# Reading an antibody interface with the cellobiose-specific PTS IIB component

This site on the bacterial PTS system cellobiose-specific IIB component poses a mixed chemical problem. Exposed phenylalanines and methionines lie among glycine-containing loops and charged side chains, so an antibody has to cover greasy surface while accommodating the polar groups around it.

Target sequence: MKILLACAGGMSTGMLVTKMKEVAKSQNLVAEIEAYGISELEEHVAGADVILLGPQMGFQKAEVAQKYPAIPIEVIDMFDYGMMNGEKVLQLALSKIQK

Starting antibody Fv: VH: QVQLVQSGAEVKKPGASVKVSCKASGYTVTDYYMHWVRQAPGQGLEWVGWIDFKWGKTFYAQKFRGRVTMTRDTSISTAYMELSRLRSDDTAVYYCARSYSRDGPFIFAYWGRGTLVTVSS VL: QAVLTQPPSVSGAPGQRVTISCTGSSSDMHEDGFVHWYQQLPGTAPKLLIYGNNKRASGVPDRFSGSKSGTSASLAITGLQAEDEADYYCQSTDDSGVDQVFGGGTQLTVL

This is the structural model for those sequences.
Amino acid sequence: MKILLACAGGMSTGMLVTKMKEVAKSQNLVAEIEAYGISELEEHVAGADVILLGPQMGFQKAEVAQKYPAIPIEVIDMFDYGMMNGEKVLQLALSKIQK
Amino acid sequence: QVQLVQSGAEVKKPGASVKVSCKASGYTVTDYYMHWVRQAPGQGLEWVGWIDFKWGKTFYAQKFRGRVTMTRDTSISTAYMELSRLRSDDTAVYYCARSYSRDGPFIFAYWGRGTLVTVSS
Amino acid sequence: QAVLTQPPSVSGAPGQRVTISCTGSSSDMHEDGFVHWYQQLPGTAPKLLIYGNNKRASGVPDRFSGSKSGTSASLAITGLQAEDEADYYCQSTDDSGVDQVFGGGTQLTVL
């Protein structure tokens, strides 16, 4: 499965992705988990099963959903993002992939 | 429509605490975040932190951690900010500001009129 | 606490165009991040003017516009009017992803 985070970059996004990968590994989940800025997102969306928006981009949820209507779009909760809660964010992604 | 009505001005001595309230009306409070922003006289805006009305979760700017507590009472649509161990440089107008939406938490769409807190010895 | 850099003051005559810059380090204003703008009239609370770099808030005239390139953002006001005399603040999210950073503010004077 392929999980994309569309977050403005920075150290917090990289740490969140690392924590999500650790949880996925501990659960024996085969998942590609990648984060890109807005300008890079279009180059990487092929094959994505879900797009998670950082809270910084949450206001664009409808616009992103219109651009990629076949891919579920969800906004990461502010608290889970700020605490870098990889488990909660991975759970959000999995809940949208399991149709 | 949307209104944010803040409590009245406060005068405090150094070392005291102050609790400012912000009563919201005209919208469903659990669909939004409430931010607190202060402005010292003649100076710029400074973010203090936010609270989620729905879950009561908070996040404080590092400068204020250990001195600020934000709470809410959903039944009366009111958010509170308490600042303890006051000092003279805490003198400021304290604003509450509502988020644009739950998905747009960092856009401050509506503001209260502010509460002047004066800390003087 | 971090502060985005704005010019302290800008002035213009009625009908002119003025711009207000807002710059930050990559930790305070990410290249792919967003900038929001607020107008504060004397003695009043700030009012949302521009969000998401370039989107106008409800009721804001189209003579106000915003842009961002890299870590530099700009507010432009065309057809300057006397009622535009105010303080203007930019705001962005820092690289923690949750802390909000304001610019130092720009006092606009209409001559």

The structures and binding outcomes here were all predicted, with no affinity measurements behind them. HC and LC mark the antibody's heavy and light chains, and residues without either label belong to the target. Numbering is sequential along each chain. Each variant was compared with the baseline, meaning the best design up to that point.

## 1. HC Phe106→Ile

HC Phe106→Ile was predicted to be very harmful. The original CDR-H3 ring lay against target Pro55, Gln56 and Met78, but the variant could not be placed reliably. Isoleucine is also hydrophobic, so its branching next to the backbone may have been the difficulty.

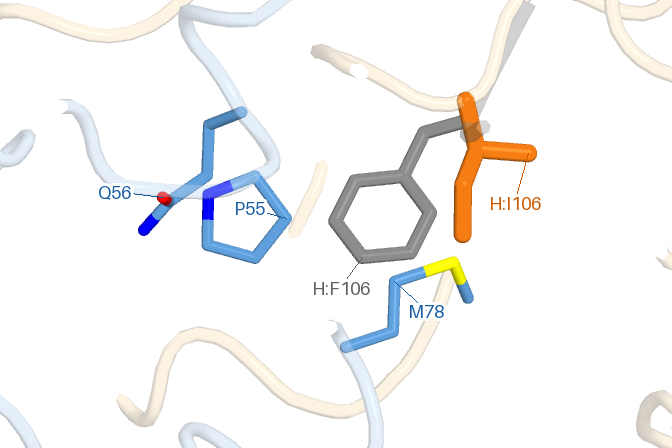
HC Phe106→Ile is overlaid on the earlier design's pose near target Pro55, Gln56 and Met78, with the old side chain gray, the new one orange and target residues blue. The close-ups each come from a single predicted structure, whose polar contacts are dashed; the discussion ignores those that don't recur across predictions.

## 2. LC Phe34→Gln

With LC Phe34→Gln, the antibody was predicted to bind much more weakly. This CDR-L1 phenylalanine had covered target Met57, Phe59 and Gln60. No dependable pose emerged for glutamine, whose polar amide was probably a poor substitute for a broad nonpolar face.

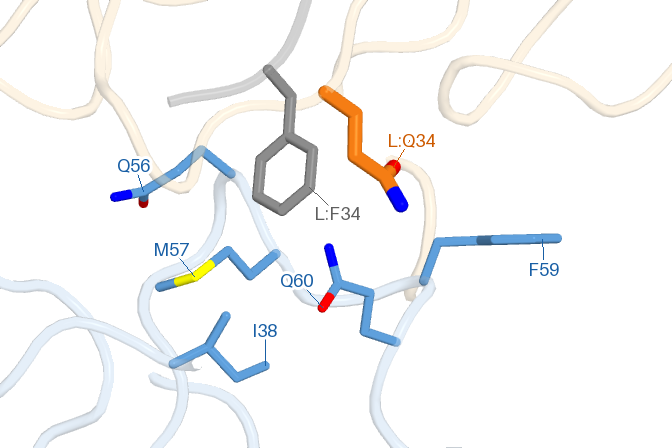
LC Phe34→Gln is shown with target Ile38, Gln56, Met57, Phe59 and Gln60.

## 3. HC Tyr33→Ile/Arg102→Asp

The pair HC Tyr33→Ile/Arg102→Asp was predicted to be harmful. The CDR-H1 tyrosine had rested on target Met78, while the CDR-H3 arginine grazed Asp77. Losing the ring or bringing a negative charge near Asp77 could have hurt, but the variant's pose was uncertain and the effects could not be separated.

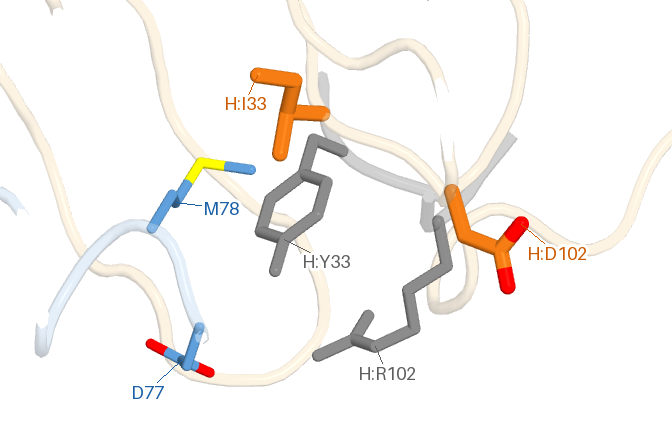
HC Tyr33→Ile/Arg102→Asp appears beside target Asp77 and Met78.

## 4. HC Lys57→Ile

Much weaker binding was predicted for HC Lys57→Ile, leaving the starting design as the baseline. The CDR-H2 lysine had leaned on target Phe79. Its long, flexible chain may have reached the ring in a way isoleucine could not, though there was no reliable pose to check this against.

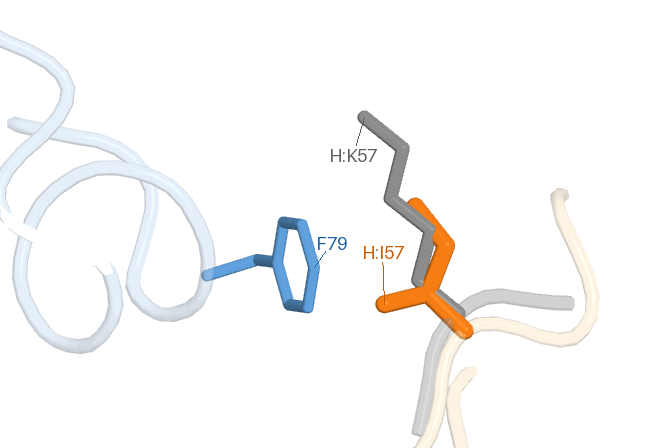
HC Lys57→Ile is shown near target Phe79.

## 5. HC Gly104→Ser

HC Gly104→Ser was predicted to bind more tightly and became the baseline. Glycine in CDR-H3 had only brushed target Gly58 and Phe59, whereas serine sat against Phe59 and hydrogen-bonded to its backbone.

Next door, HC Asp103 gave up its Gly58 contact and its backbone hydrogen bond with Phe59. It formed a salt bridge with target Lys61, although it also approached the like-charged Glu74. HC Tyr33 gained a hydrogen bond to target Asp77. The benefit plausibly came from this rearrangement as well as from serine's own contacts.

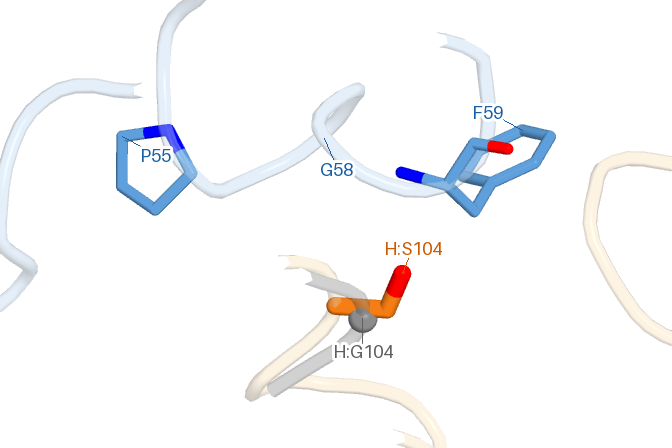
HC Gly104→Ser is shown with target Pro55, Gly58 and Phe59.

## 6. HC Tyr100→Leu

HC Tyr100→Leu was predicted to be harmless, but offered no gain and was not kept. Neither side chain at this CDR-H3 position touched the target consistently. A contact between LC Thr93 and target Gln56 disappeared at no apparent cost.

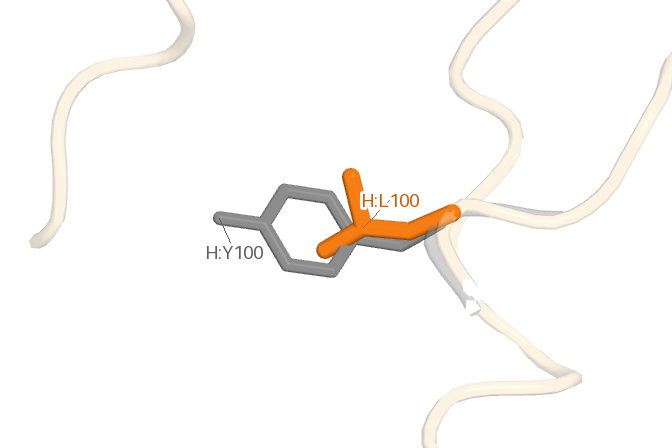
HC Tyr100→Leu is shown with no target residue close enough to draw.

## 7. HC Trp55→Asp/LC His30→Pro

Together, HC Trp55→Asp/LC His30→Pro were predicted to be helpful, and both were carried forward. HC position 55, in CDR-H2, had no stable target contact before or after. In CDR-L1, histidine had touched target Ala8 and Gly9 and hydrogen-bonded to the Ala8 backbone, while proline kept only the Gly9 contact.

The contacts therefore did not explain the gain. Proline may have stiffened its loop, but neither mutation was tested alone.

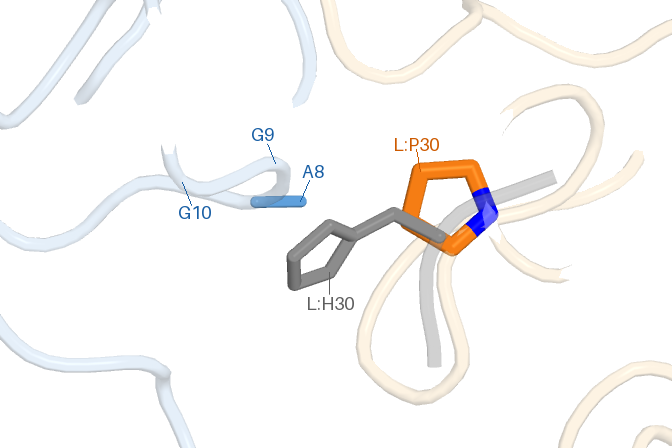
LC His30→Pro appears beside target Ala8, Gly9 and Gly10.

## 8. HC Arg102→Asn

The HC Arg102→Asn variant was predicted to bind more weakly. In this baseline, the arginine formed a salt bridge with target Asp77. The shorter, neutral asparagine made no lasting contact, suggesting that reach and positive charge mattered here.

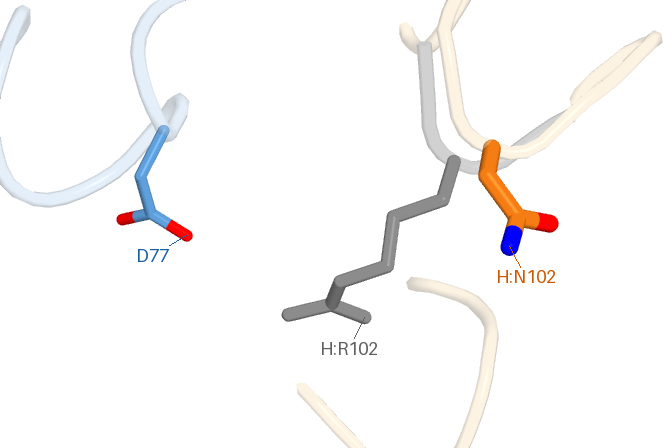
HC Arg102→Asn is shown near target Asp77.

## 9. HC Asp103→Leu

HC Asp103→Leu was predicted to be harmful. Leucine preserved the contact with target Val75 but could not form the Lys61 salt bridge. Its backbone hydrogen-bonded to Phe59, while HC Ser104 lost both its hydrogen bond and its packing there. New CDR-L1 contacts with target Ala8 and Gly37 apparently did not repay these losses.

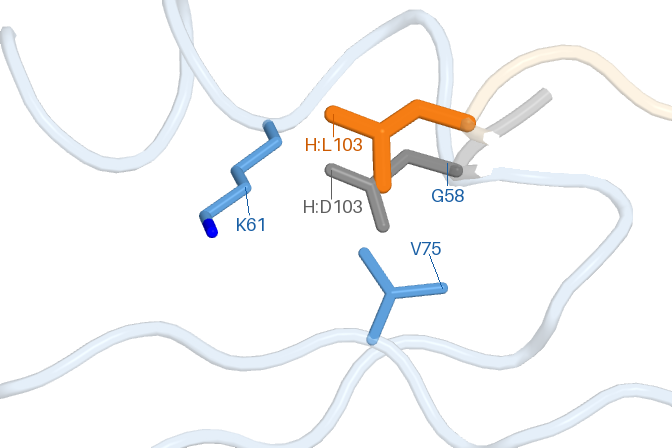
HC Asp103→Leu is shown with target Gly58, Lys61 and Val75.

## 10. HC Ser104→Phe

For HC Ser104→Phe, the prediction was far weaker binding. The ring lay against target Gly58 and Phe59, but serine's hydrogen bond to the Phe59 backbone was gone. Since serine also outperformed glycine, this spot seemed to suit a small side chain able to pair with the target's backbone.

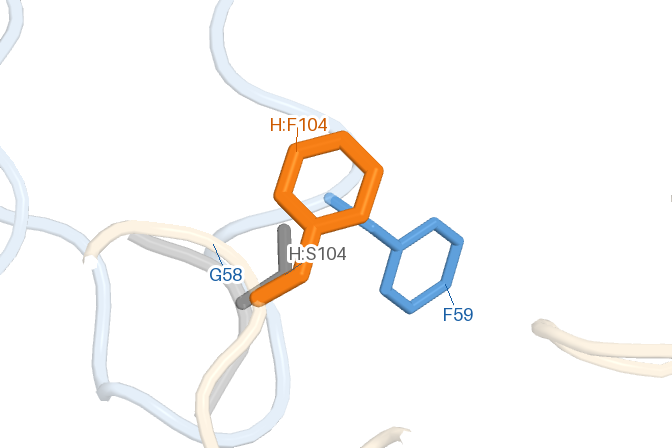
HC Ser104→Phe appears beside target Gly58 and Phe59.

## 11. HC Pro105→Gly/Phe106→Ser

HC Pro105→Gly/Phe106→Ser left predicted binding about unchanged and was not adopted. Both original residues had packed against target Pro55 and Met78, with the ring also reaching Gln56. Their smaller replacements merely skimmed Met78 and, for serine, Gln56.

Elsewhere, HC Asp103 met target Gly58 and LC Asp32 hydrogen-bonded to the Gly9 backbone, while HC Lys57 neared the like-charged target Lys88. The interface may have resettled, but the contacts did not fully explain why losing so much packing was tolerated.

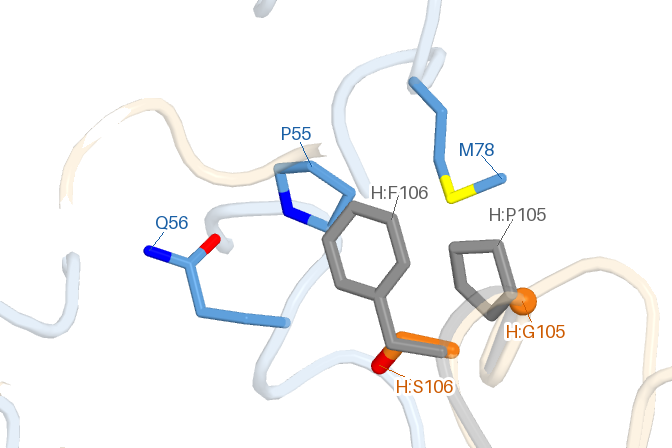
HC Pro105→Gly/Phe106→Ser is shown with target Pro55, Gln56 and Met78.

## 12. LC Pro30→Ser/Phe34→Leu

The LC Pro30→Ser/Phe34→Leu variant was predicted to bind much more weakly. Serine traded proline's Gly9 contact for a hydrogen bond to the target's Ala8 backbone. Leucine retained Met57 and Phe59 but lost Gln60, while LC Asp32 gained contact with Gly37 and a hydrogen bond to Ser39. Removal of the ring was a reasonable suspect given variant 2, although losing proline could also have contributed.

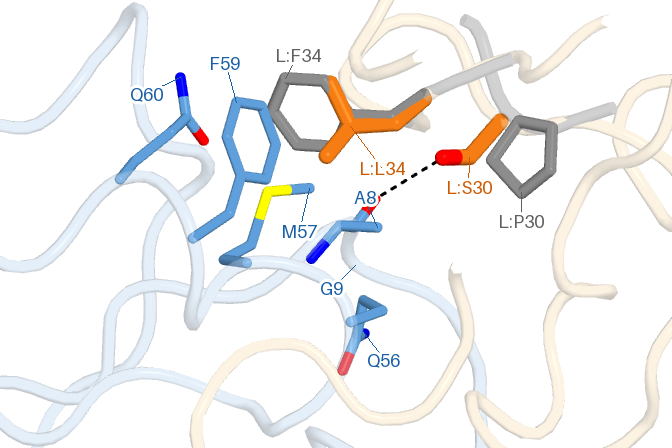
LC Pro30→Ser/Phe34→Leu is shown with target Ala8, Gly9, Gln56, Met57, Phe59 and Gln60.

## 13. HC Tyr33→Phe

HC Tyr33→Phe was predicted to be harmless, and the baseline kept its tyrosine. Both rings rested on target Met78, and the earlier hydrogen bond to Asp77 was already absent from this baseline. The hydroxyl therefore looked dispensable.

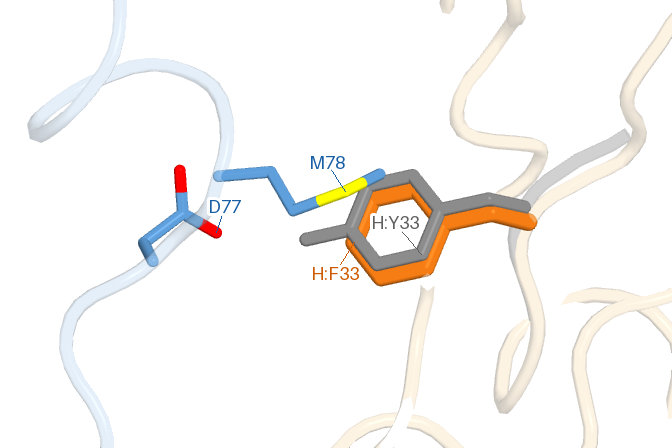
HC Tyr33→Phe appears near target Asp77 and Met78.

## 14. HC Phe106→Leu

Tighter binding was predicted for HC Phe106→Leu, which joined the baseline. Leucine touched target Pro55, Gln56 and Met78 just as phenylalanine had, so the contacts alone did not explain the gain.

Shape may have mattered more than bulk, since serine had been tolerated alongside HC Gly105. Leucine branches farther from the backbone than isoleucine and perhaps fitted with less strain, although isoleucine was tested in an earlier baseline.

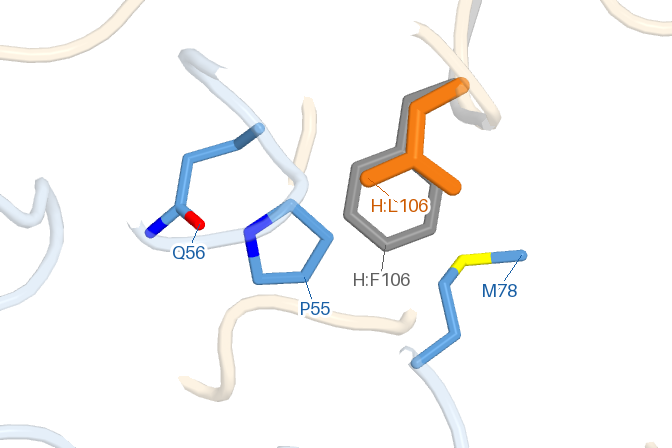
HC Phe106→Leu is shown with target Pro55, Gln56 and Met78.

## 15. LC Gly52→Phe

LC Gly52→Phe was predicted to be strongly harmful. The CDR-L2 glycine had scarcely reached target Phe59, whereas the new ring pressed against it. HC Phe59 also gained contact with target Met83. HC Asp103, however, lost its Lys61 salt bridge and Val75 contact, taking up a backbone hydrogen bond with target Phe59 instead. The added bulk probably shifted the interface at the expense of more useful contacts.

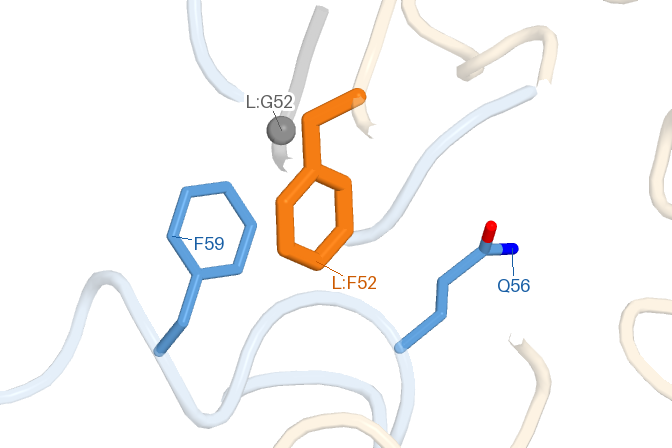
LC Gly52→Phe appears beside target Gln56 and Phe59.

## 16. LC Tyr51→Asp

With LC Tyr51→Asp, the antibody was predicted to bind more weakly. This framework tyrosine had flanked target Phe59, which aspartate hardly reached. LC Lys55 also lost its contact with that ring, while LC Asp32 gained one with Gly37. A short, charged side chain likely left the target's phenylalanine poorly covered.

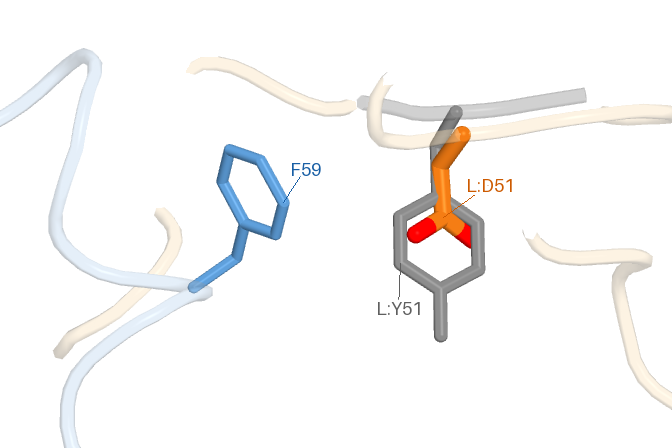
LC Tyr51→Asp is shown near target Phe59.

## The best design and what the target favors

Variant 14 was the best overall. It combined HC Trp55→Asp/Gly104→Ser/Phe106→Leu with LC His30→Pro and was predicted to bind much more tightly than the start, with a confidently modelled interface.

Final sequence: VH: QVQLVQSGAEVKKPGASVKVSCKASGYTVTDYYMHWVRQAPGQGLEWVGWIDFKDGKTFYAQKFRGRVTMTRDTSISTAYMELSRLRSDDTAVYYCARSYSRDSPLIFAYWGRGTLVTVSS VL: QAVLTQPPSVSGAPGQRVTISCTGSSSDMPEDGFVHWYQQLPGTAPKLLIYGNNKRASGVPDRFSGSKSGTSASLAITGLQAEDEADYYCQSTDDSGVDQVFGGGTQLTVL

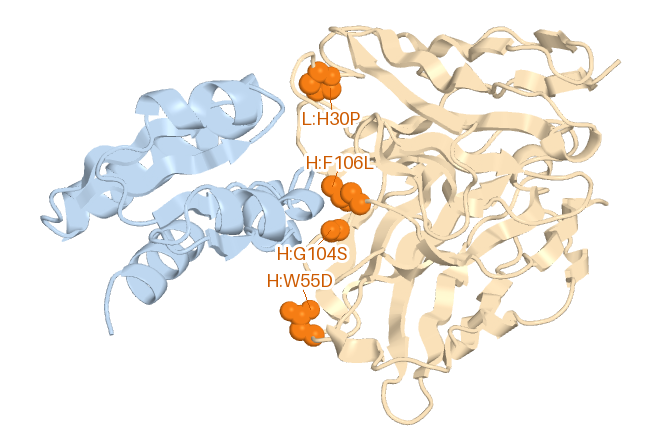
The final complex shows the target in pale blue and the antibody in pale orange, with side chains that differ from the start as orange spheres.

The predictions favored surrounding target Phe59 with aromatic rings at LC positions 34 and 51 and a small hydrogen-bonding serine at HC 104. Around target Met78, they favored leucine at HC 106 and accepted tyrosine or phenylalanine at HC 33, while lysine at HC 57 suited the neighboring Phe79. They also favored keeping complementary charges, with HC Arg102 facing target Asp77 and HC Asp103 facing Lys61. HC Asp55 and LC Pro30 were supported only as a pair.

On the same predictions, the changes to avoid were bulky rings at HC 104 or LC 52, isoleucine at HC 57 or 106, removal of the LC rings around target Phe59, and loss of either CDR-H3 salt bridge.